The starting design is an antibody Fv modelled against a CCAAT-binding factor domain-containing protein from Bilateria, possibly a single domain of it. Both antibody chains rest on a largely helical surface rich in arginine and lysine.

The target sequence: MVKFNTAVQALMLLFQVMDSQQTVSDRYYVALYRKLLDPGLSQCSKQGMFLNLLYKSLKVDVVARRVKAFVKRLLQVSCEQGPTFACGALFLVSEVMKSKPGLKLLLQDNEKLSAGGRLVQFLGHCRQM

The starting design: VH: EVQLVESGGGLVQPGGSLRLSCAASGFNINDYEMHWVRQAPGKGLEWVGWIDAASGNTDYADSVKGRFTISADTSKNTAYLQMNSLRAEDTAVYYCARHDDGLDYWGQGTLVTVSS VL: DIQMTQSPSSLSASVGDRVTITCRASQDVADFLAWYQQKPGKAPKLLIYSASDLQSGVPSRFSGSGSGTDFTLTISSLQPEDFATYYCQQGLSSPVTFGQGTKVEIK

The predicted pose of the binder on its target:
């Protein structure tokens, strides 16, 4: 099923148009969130493209509770992906946190929620890379 | 220990103004969205608005836009709800609440009665 | 605006009963759905966030399910302290909206 990559490309075009008009809608973020939860993410050959879209979308989102929800779910999903995706996800989170300081507490709490210390292992992989 | 304490409620005439305070302890309001939710006597919950103290962003329910203003003073760790042009239908218990994976901590509420 | 519609408006049940309350959103809210309990004269208390995640300190007899537009709160074995009004809430879209509430009474 090739729907995941096609859907992400469609979201990229939609975001570009809406962001240029400074009118990124709540429905766009629903669609984006759905893709984060989509099982097709694990089989996608272009996970970096998705992470870049997610980064750009979260950076412009003024609704902090939504950004926080995205970040928490991204970290949970990353525990099920390979090290390259996990490193990209952690980098994404660190960059988003620079403009949204309320997210700092999120990482401390989510380390307790990470399954079996897998997030710590991914941090080790990232430093080696 | 996380705690929220509302104050400033009371009786006010229609067209009047009132400012509610929400004093927070046990956490820094700069790290969370703060919400105001009201409940008219015998009725359900109605969201009033929120503030992200770090960014200054706010949003309001249509029923209060232009009349109510939410603000925060992070040095006092306190959120405020300025209510202007009050109407009888604004009569309610007003709660402040912190958002963290939902509205996880609420104050005890403060009653605002708008009556002639 | 996203309307949240709860069913039923009220119900009566006995201690030990399994109770289910439904909440329907007028538009897709993904899993941005919370459930609250409110006892008379008290502030609401968060039970469930993100549709199915149990808040710390909430008894495990409470559970939430659903995604998108249809959500359910379940109390697996009703206790006397569960007599209360329950609200669902979506927080995805502005304005934030609550359901109209479901009053649970003990027979």
């Amino acid at each position: 099923m090739v729907k995941f990559n096609t859907a992400v490309q469609a979201l990229m075009l939609l975001f570009q148009v809406m962001d240029s008009q400074q009118t990124v809608s709540d429905r766009y973020y629903v669609a984006l969130y759905r893709k984060l939860l989509d099982p097709g993410l694990s089989q996608c050959s272009k996970q970096g493209m998705f992470l870049n879209l997610l980064y750009k979308s979260l950076k412009v989102d003024v609704v902090a509770r939504r950004v926080k929800a995205f970040v928490k779910r991204l970290l949970q999903v990353s525990c099920e992906q390979g090290p390259t995706f996990a490193c990209g996800a952690l980098f994404l989170v660190s960059e988003v946190m620079k403009s949204k300081p309320g997210l700092k507490l999120l990482l401390q709490d989510n380390e307790k929620l990470s399954a079996g210390g897998r997030l710590v292992q991914f941090l080790g992989h990232c430093r080696q890379m | 220990e996380v705690q929220l304490v509302e104050s400033g409620g009371g009786l006010v005439q229609p067209g009047g103004s009132l400012r509610l305070s929400c004093a927070a302890s046990g956490f820094n309001i700069n790290d969370y969205e703060m919400h105001w939710v009201r409940q008219a006597p015998g009725k359900g919950l109605e969201w009033v608005g929120w503030i992200d103290a770090a960014s200054g962003n706010t949003d309001y329910a249509d029923s209060v836009k232009g009349r109510f203003t939410i603000s925060a003073d992070t040095s006092k760790n306190t959120a405020y709800l300025q209510m202007n042009s009050l109407r009888a239908e604004d009569t309610a218990v007003y709660y402040c609440a912190r958002h963290d994976d939902g509205l996880d901590y609420w104050g005890q509420g403060t009653l605002v009665t708008v009556s002639s | 605006d996203i309307q949240m519609t709860q069913s039923p408006s009220s119900l009566s049940a006995s201690v030990g009963d399994r109770v289910t309350i439904t909440c329907r959103a007028s538009q897709d809210v993904a899993d941005f759905l919370a459930w609250y309990q409110q006892k008379p004269g008290k502030a609401p208390k968060l039970l469930i966030y993100s549709a199915s995640d149990l808040q710390s300190g909430v008894p495990s007899r409470f559970s939430g399910s659903g995604s998108g537009t249809d959500f359910t709160l379940t109390i697996s074995s009703l206790q006397p302290e569960d007599f209360a009004t329950y609200y669902c809430q979506q927080g995805l879209s502005s304005p934030v909206t609550f359901g109209q509430g479901t009053k649970v009474e003990i027979k």

All structures here are predictions, and every outcome is computed from their interfaces rather than measured. Binder residues carry H: for the heavy chain or L: for the light chain, while target residues have no prefix. Numbering runs sequentially along each chain and follows no antibody convention.

The light chain lies over Asp26, Val30, Tyr33 and Arg34 and reaches Arg66, Ala69 and Arg73. The heavy chain meets Lys68, Lys72 and Leu105, and both chains touch Arg65. Each trial alters the best design so far, called the template.

The first trial is H:Asp31→Asn in CDR-H1, where the aspartate packs against Leu105. The variant comes out level in the prediction, so the template stays. Asparagine keeps the Leu105 contact, and H:Asp101 picks up a salt bridge to Lys112. The two side chains are nearly the same shape, and the charge seems unimportant beside a leucine.

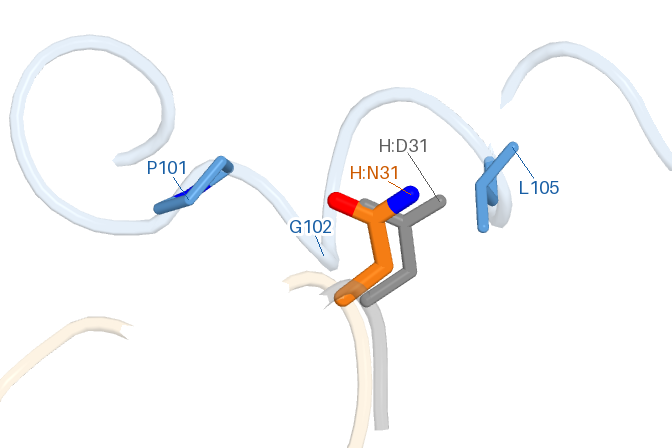
H:Asp31→Asn near the target's Pro101, Gly102 and Leu105, with the old side chain gray, the new one orange and target residues blue, as in all close-ups. Throughout, dashed lines are the polar contacts of just the one model drawn; a bond that most other predictions lack is treated as absent in the text.

L:Asp31→Lys reverses a charge in CDR-L1. This aspartate packs on Tyr33, hydrogen-bonds to it and forms a salt bridge with Arg73. The lysine version comes out behind in the prediction and is dropped. The model cannot place it with confidence, so there are no new contacts to read. Lysine probably forfeits the salt bridge and puts a positive charge near Arg73.

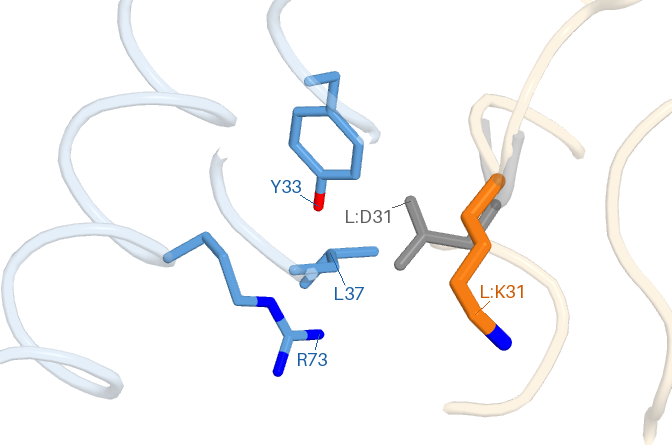
L:Asp31→Lys with Tyr33, Leu37 and Arg73.

In CDR-L3, L:Gly91→Tyr adds a ring to a residue whose backbone hydrogen-bonds to Arg65. The prediction puts it behind the template. That bond survives and L:Asp53 gains a salt bridge to Arg73, but the backbone bonds from L:Leu92 to Arg66 and from L:Ser94 to Asp26 disappear. Accommodating the ring may shift the loop away from its partners.

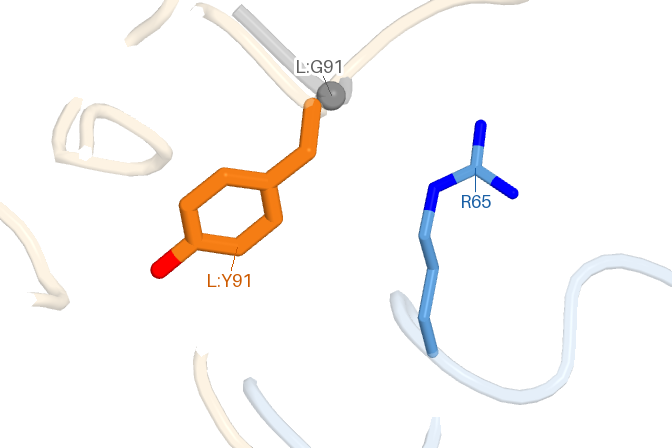
L:Gly91→Tyr with Arg65.

Further along that loop, L:Val96→Tyr replaces a valine that only grazes Arg65. It comes out behind in the prediction and is set aside. The tyrosine packs on Arg65 and hydrogen-bonds to it, while L:Ser93 bonds to Asp26 and L:Asp53 pairs with Arg73. Yet the same backbone bonds from L:Leu92 and L:Ser94 are lost. A good local contact apparently cannot pay for disturbing the rest of the loop.

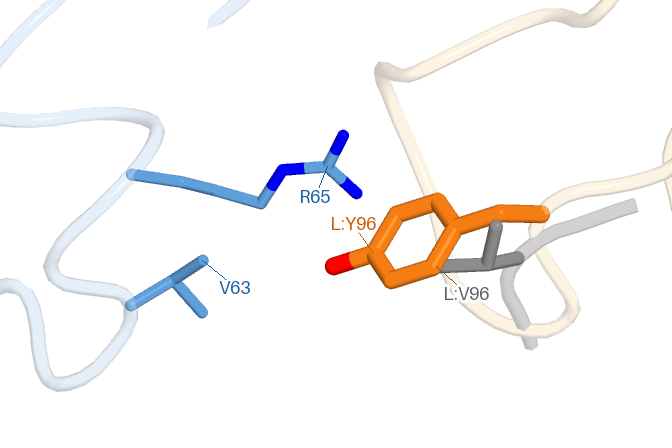
L:Val96→Tyr with Val63 and Arg65.

The next trial, H:Asp101→Tyr, changes a CDR-H3 residue that forms a salt bridge with Lys72. This variant comes out ahead in the prediction and becomes the template. The tyrosine packs against Lys68, Ala69, Lys72, Leu106 and Lys112 and hydrogen-bonds to the Lys68 backbone. L:Asp53 takes over the pairing with Lys72, and H:Asp100 and L:Tyr49 engage Lys112, although the L:Ser67 bond to Arg34 and the L:Ser94 bond to Asp26 go. Lysines have long hydrocarbon stems, and covering them with a ring is probably worth more than the original charge pair.

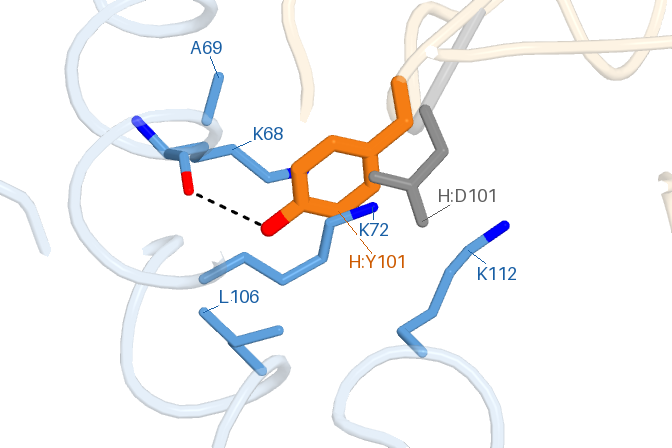
H:Asp101→Tyr with Lys68, Ala69, Lys72, Leu106 and Lys112.

L:Asp28→Asn removes the charge from a CDR-L1 residue that rests on Val30 and forms a salt bridge with Arg34. It comes out far behind in the prediction, and the template stands. No reliable binding arrangement emerges. Because asparagine preserves the size of aspartate, the missing charge is the likely cause.

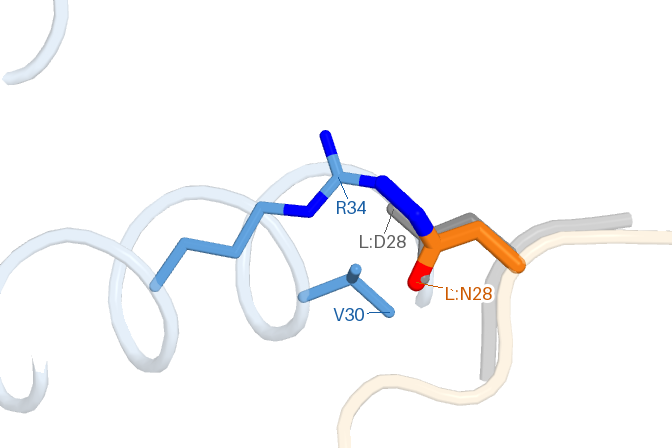
L:Asp28→Asn with Val30 and Arg34.

With H:Tyr32→Asn, CDR-H1 gives up a ring that lies against Leu105. The prediction shows no real difference, and the tyrosine stays. Asparagine merely brushes Lys68, while H:Glu33 gains a bond to the Arg65 backbone and H:Asp104 a salt bridge to Lys112. Either the ring contributes little or these gains offset its loss.

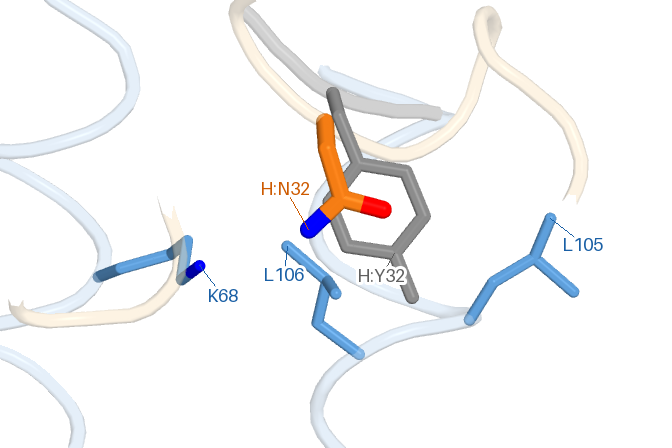
H:Tyr32→Asn with Lys68, Leu105 and Leu106.

L:Asp28→Gly returns to the aspartate touching Val30 and Arg34 and removes its side chain altogether. In the prediction it falls far behind the template, again without a trustworthy placement. Glycine may also loosen the loop, but what it shares with asparagine is the absent negative charge, which points to the Arg34 salt bridge as an anchor.

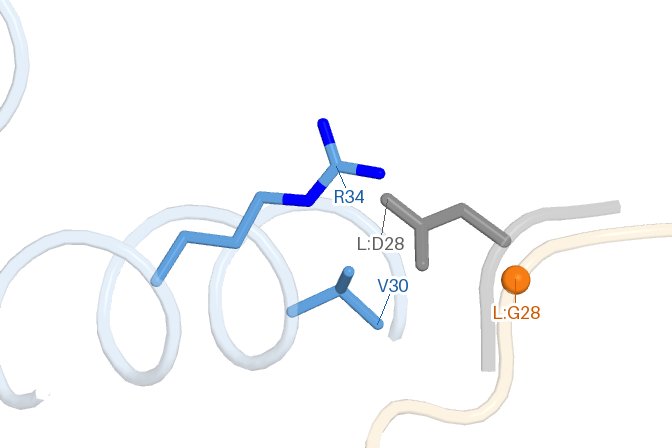
L:Asp28→Gly with Val30 and Arg34.

H:Tyr101→Gln swaps the ring lying among Lys68, Ala69, Lys72, Leu106 and Lys112 for a flexible amide. Glutamine comes out behind in the prediction, so tyrosine is kept. The new side chain makes only glancing contact with Lys68, Lys72 and Leu106. H:Asp100 loses its salt bridges to Lys68 and Lys112, and L:Tyr49 leaves Lys112, though H:Glu33 and L:Ser67 regain hydrogen bonds. With both aspartate and glutamine trailing tyrosine, this site seems to reward a broad packing surface.

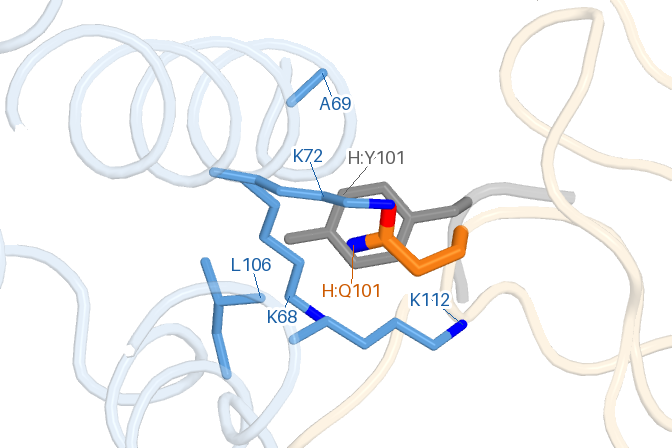
H:Tyr101→Gln with Lys68, Ala69, Lys72, Leu106 and Lys112.

In CDR-H2, H:Asp52→Tyr alters a residue that scarcely reaches Ala64. The prediction puts the variant ahead, making it the new template. The ring packs on Ala64 and Gly102, and the tyrosine hydrogen-bonds to the Pro101 backbone. H:Glu33 bonds to the backbone of Ala64 and Arg65, and H:Asp104 pairs with Lys112, while H:Tyr101 loses its packing on Ala69. Small target residues leave backbone exposed, and tyrosine plausibly fills space there that aspartate left empty.

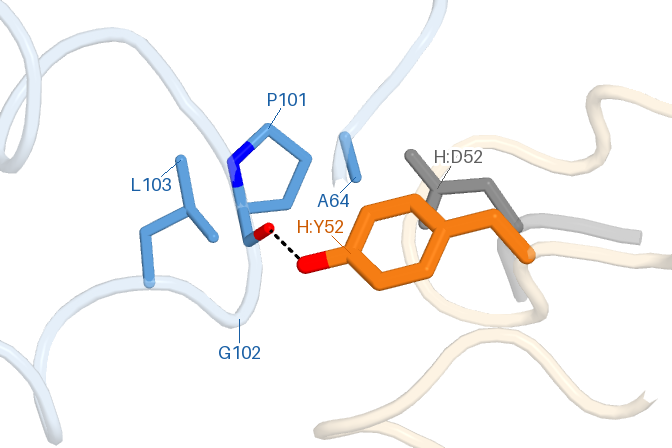
H:Asp52→Tyr with Ala64, Pro101, Gly102 and Leu103.

L:Tyr49→Phe takes the hydroxyl off a framework residue that leans on Lys112. The two designs come out even in the prediction, and the change is not carried forward. Phenylalanine packs on Lys112 as well, suggesting that the ring alone is enough for this contact.

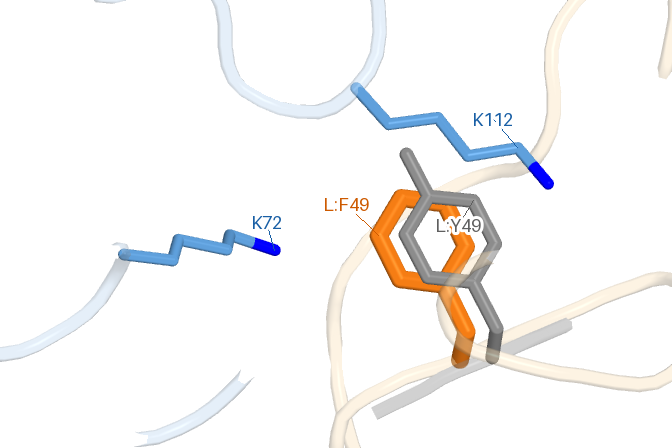
L:Tyr49→Phe with Lys72 and Lys112.

H:His35→Trp enlarges a CDR-H1 residue in faint contact with Arg65. It comes out neither ahead nor behind in the prediction, leaving the template as it is. Tryptophan packs on Arg65 and H:Asp31 finds a salt bridge to Lys104, but H:Glu33 loses its bond to the Ala64 backbone. The gains and the loss may simply cancel.

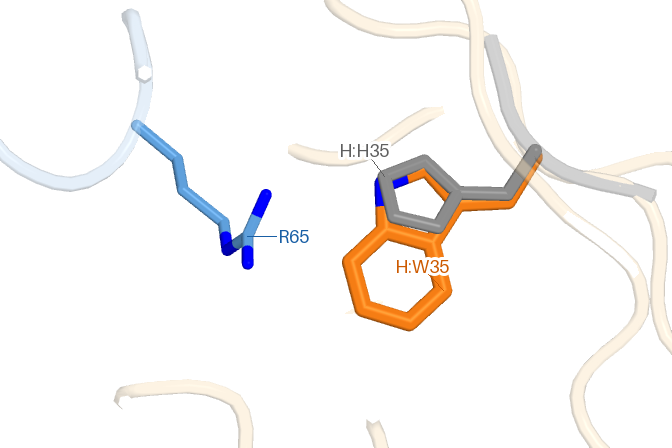
H:His35→Trp with Arg65.

L:Pro95→Arg changes a CDR-L3 residue with no consistent contact to the target. The arginine version comes out ahead in the prediction and is adopted as the template. Arginine itself only skims Arg65, and the other differences lie in the heavy chain. H:Asp31 now packs on Gly102, H:Tyr52 on Lys100 and H:Asn57 on Val62. Meanwhile H:Tyr52 loses its bond to Pro101, and H:Asp100 and H:Asp104 lose polar contacts with Lys112. Removing proline might let the Fv settle differently, but the contacts do not clearly explain the gain.

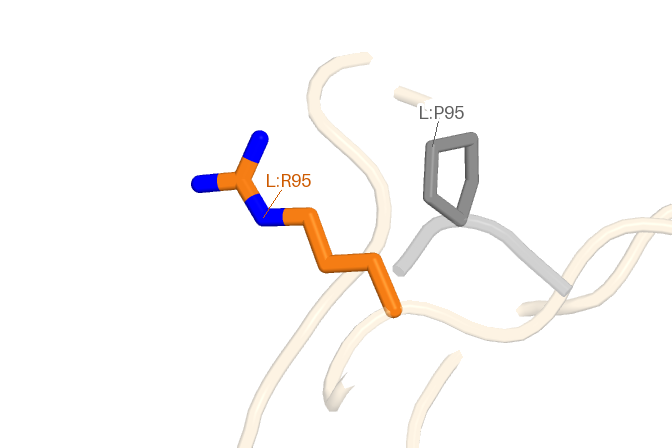
L:Pro95→Arg, with no target residue close enough to be drawn.

H:Asp31→Gln revisits the CDR-H1 aspartate, which now lies against both Gly102 and Leu105. The prediction has it roughly tied with the template, which is retained. Glutamine touches both residues only lightly, and the packing of H:Tyr32 on Leu105 and H:Tyr52 on Lys100 lapses. As with asparagine earlier, this position appears tolerant of a neutral polar side chain.

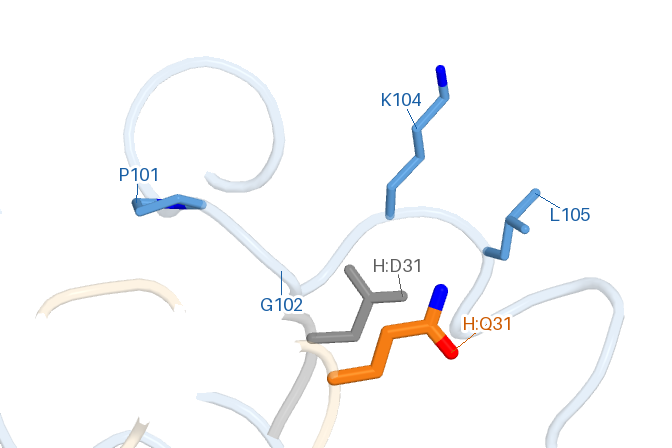
H:Asp31→Gln with Pro101, Gly102, Lys104 and Leu105.

In CDR-L2, L:Ser50→Tyr replaces a serine at the fringe of Lys72 and Arg73. It comes out level in the prediction and is not kept. The ring packs on Ala69 and Lys72, and H:Glu33 packs on Ala64. However, H:Tyr101 loses its Lys68 backbone bond and its Lys112 contact, and H:Asp31 leaves Leu105. The two tyrosines may be competing for the same patch.

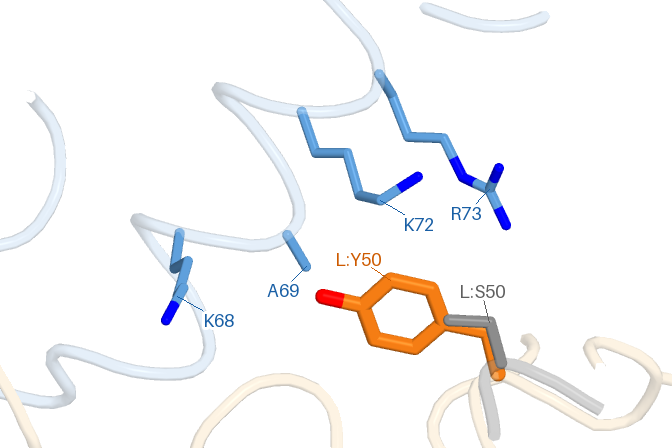
L:Ser50→Tyr with Lys68, Ala69, Lys72 and Arg73.

The best design overall carries H:Asp52→Tyr/H:Asp101→Tyr/L:Pro95→Arg. It comes out far ahead of the starting design in the prediction, and its interface is modelled with confidence.

Its sequence: VH: EVQLVESGGGLVQPGGSLRLSCAASGFNINDYEMHWVRQAPGKGLEWVGWIYAASGNTDYADSVKGRFTISADTSKNTAYLQMNSLRAEDTAVYYCARHDYGLDYWGQGTLVTVSS VL: DIQMTQSPSSLSASVGDRVTITCRASQDVADFLAWYQQKPGKAPKLLIYSASDLQSGVPSRFSGSGSGTDFTLTISSLQPEDFATYYCQQGLSSRVTFGQGTKVEIK

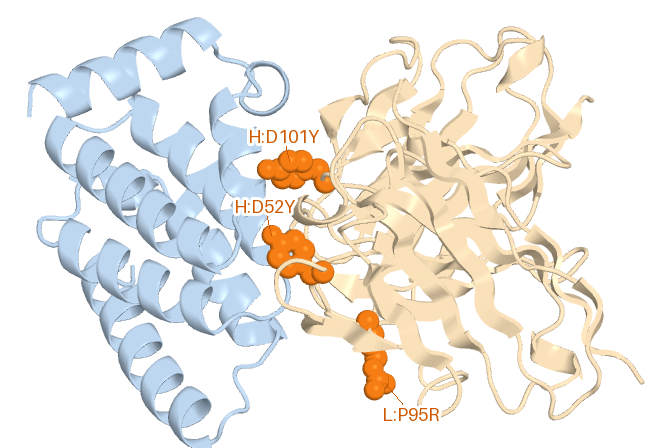
The whole final complex, with the target pale blue, the binder pale orange and side chains that differ from the start as orange spheres.

The predictions favor a binder that answers this positively charged surface with acids in some places and rings in others. L:Asp28 should stay negative opposite Arg34, where even asparagine is very costly, and L:Asp31 should face Tyr33 and Arg73 without a charge reversal. Tyrosine is preferred at H:101, against the stems of Lys68, Lys72 and Lys112, and at H:52, beside Ala64 and Lys100. Arginine is favored over proline at L:95, for reasons that remain unclear.

In the models, H:Glu33, H:His99 and the CDR-L3 backbone hold Arg65, while H:Asp100 pairs with Lys68, though the trials leave those heavy-chain side chains untested. H:31, H:32, H:35, L:49 and L:50 tolerate the changes tried without a predicted gain. The predictions argue against smaller polar residues at H:101 and against tyrosine at L:91 or L:96, where added bulk coincides with the loss of the loop's backbone bonds to Asp26 and Arg66.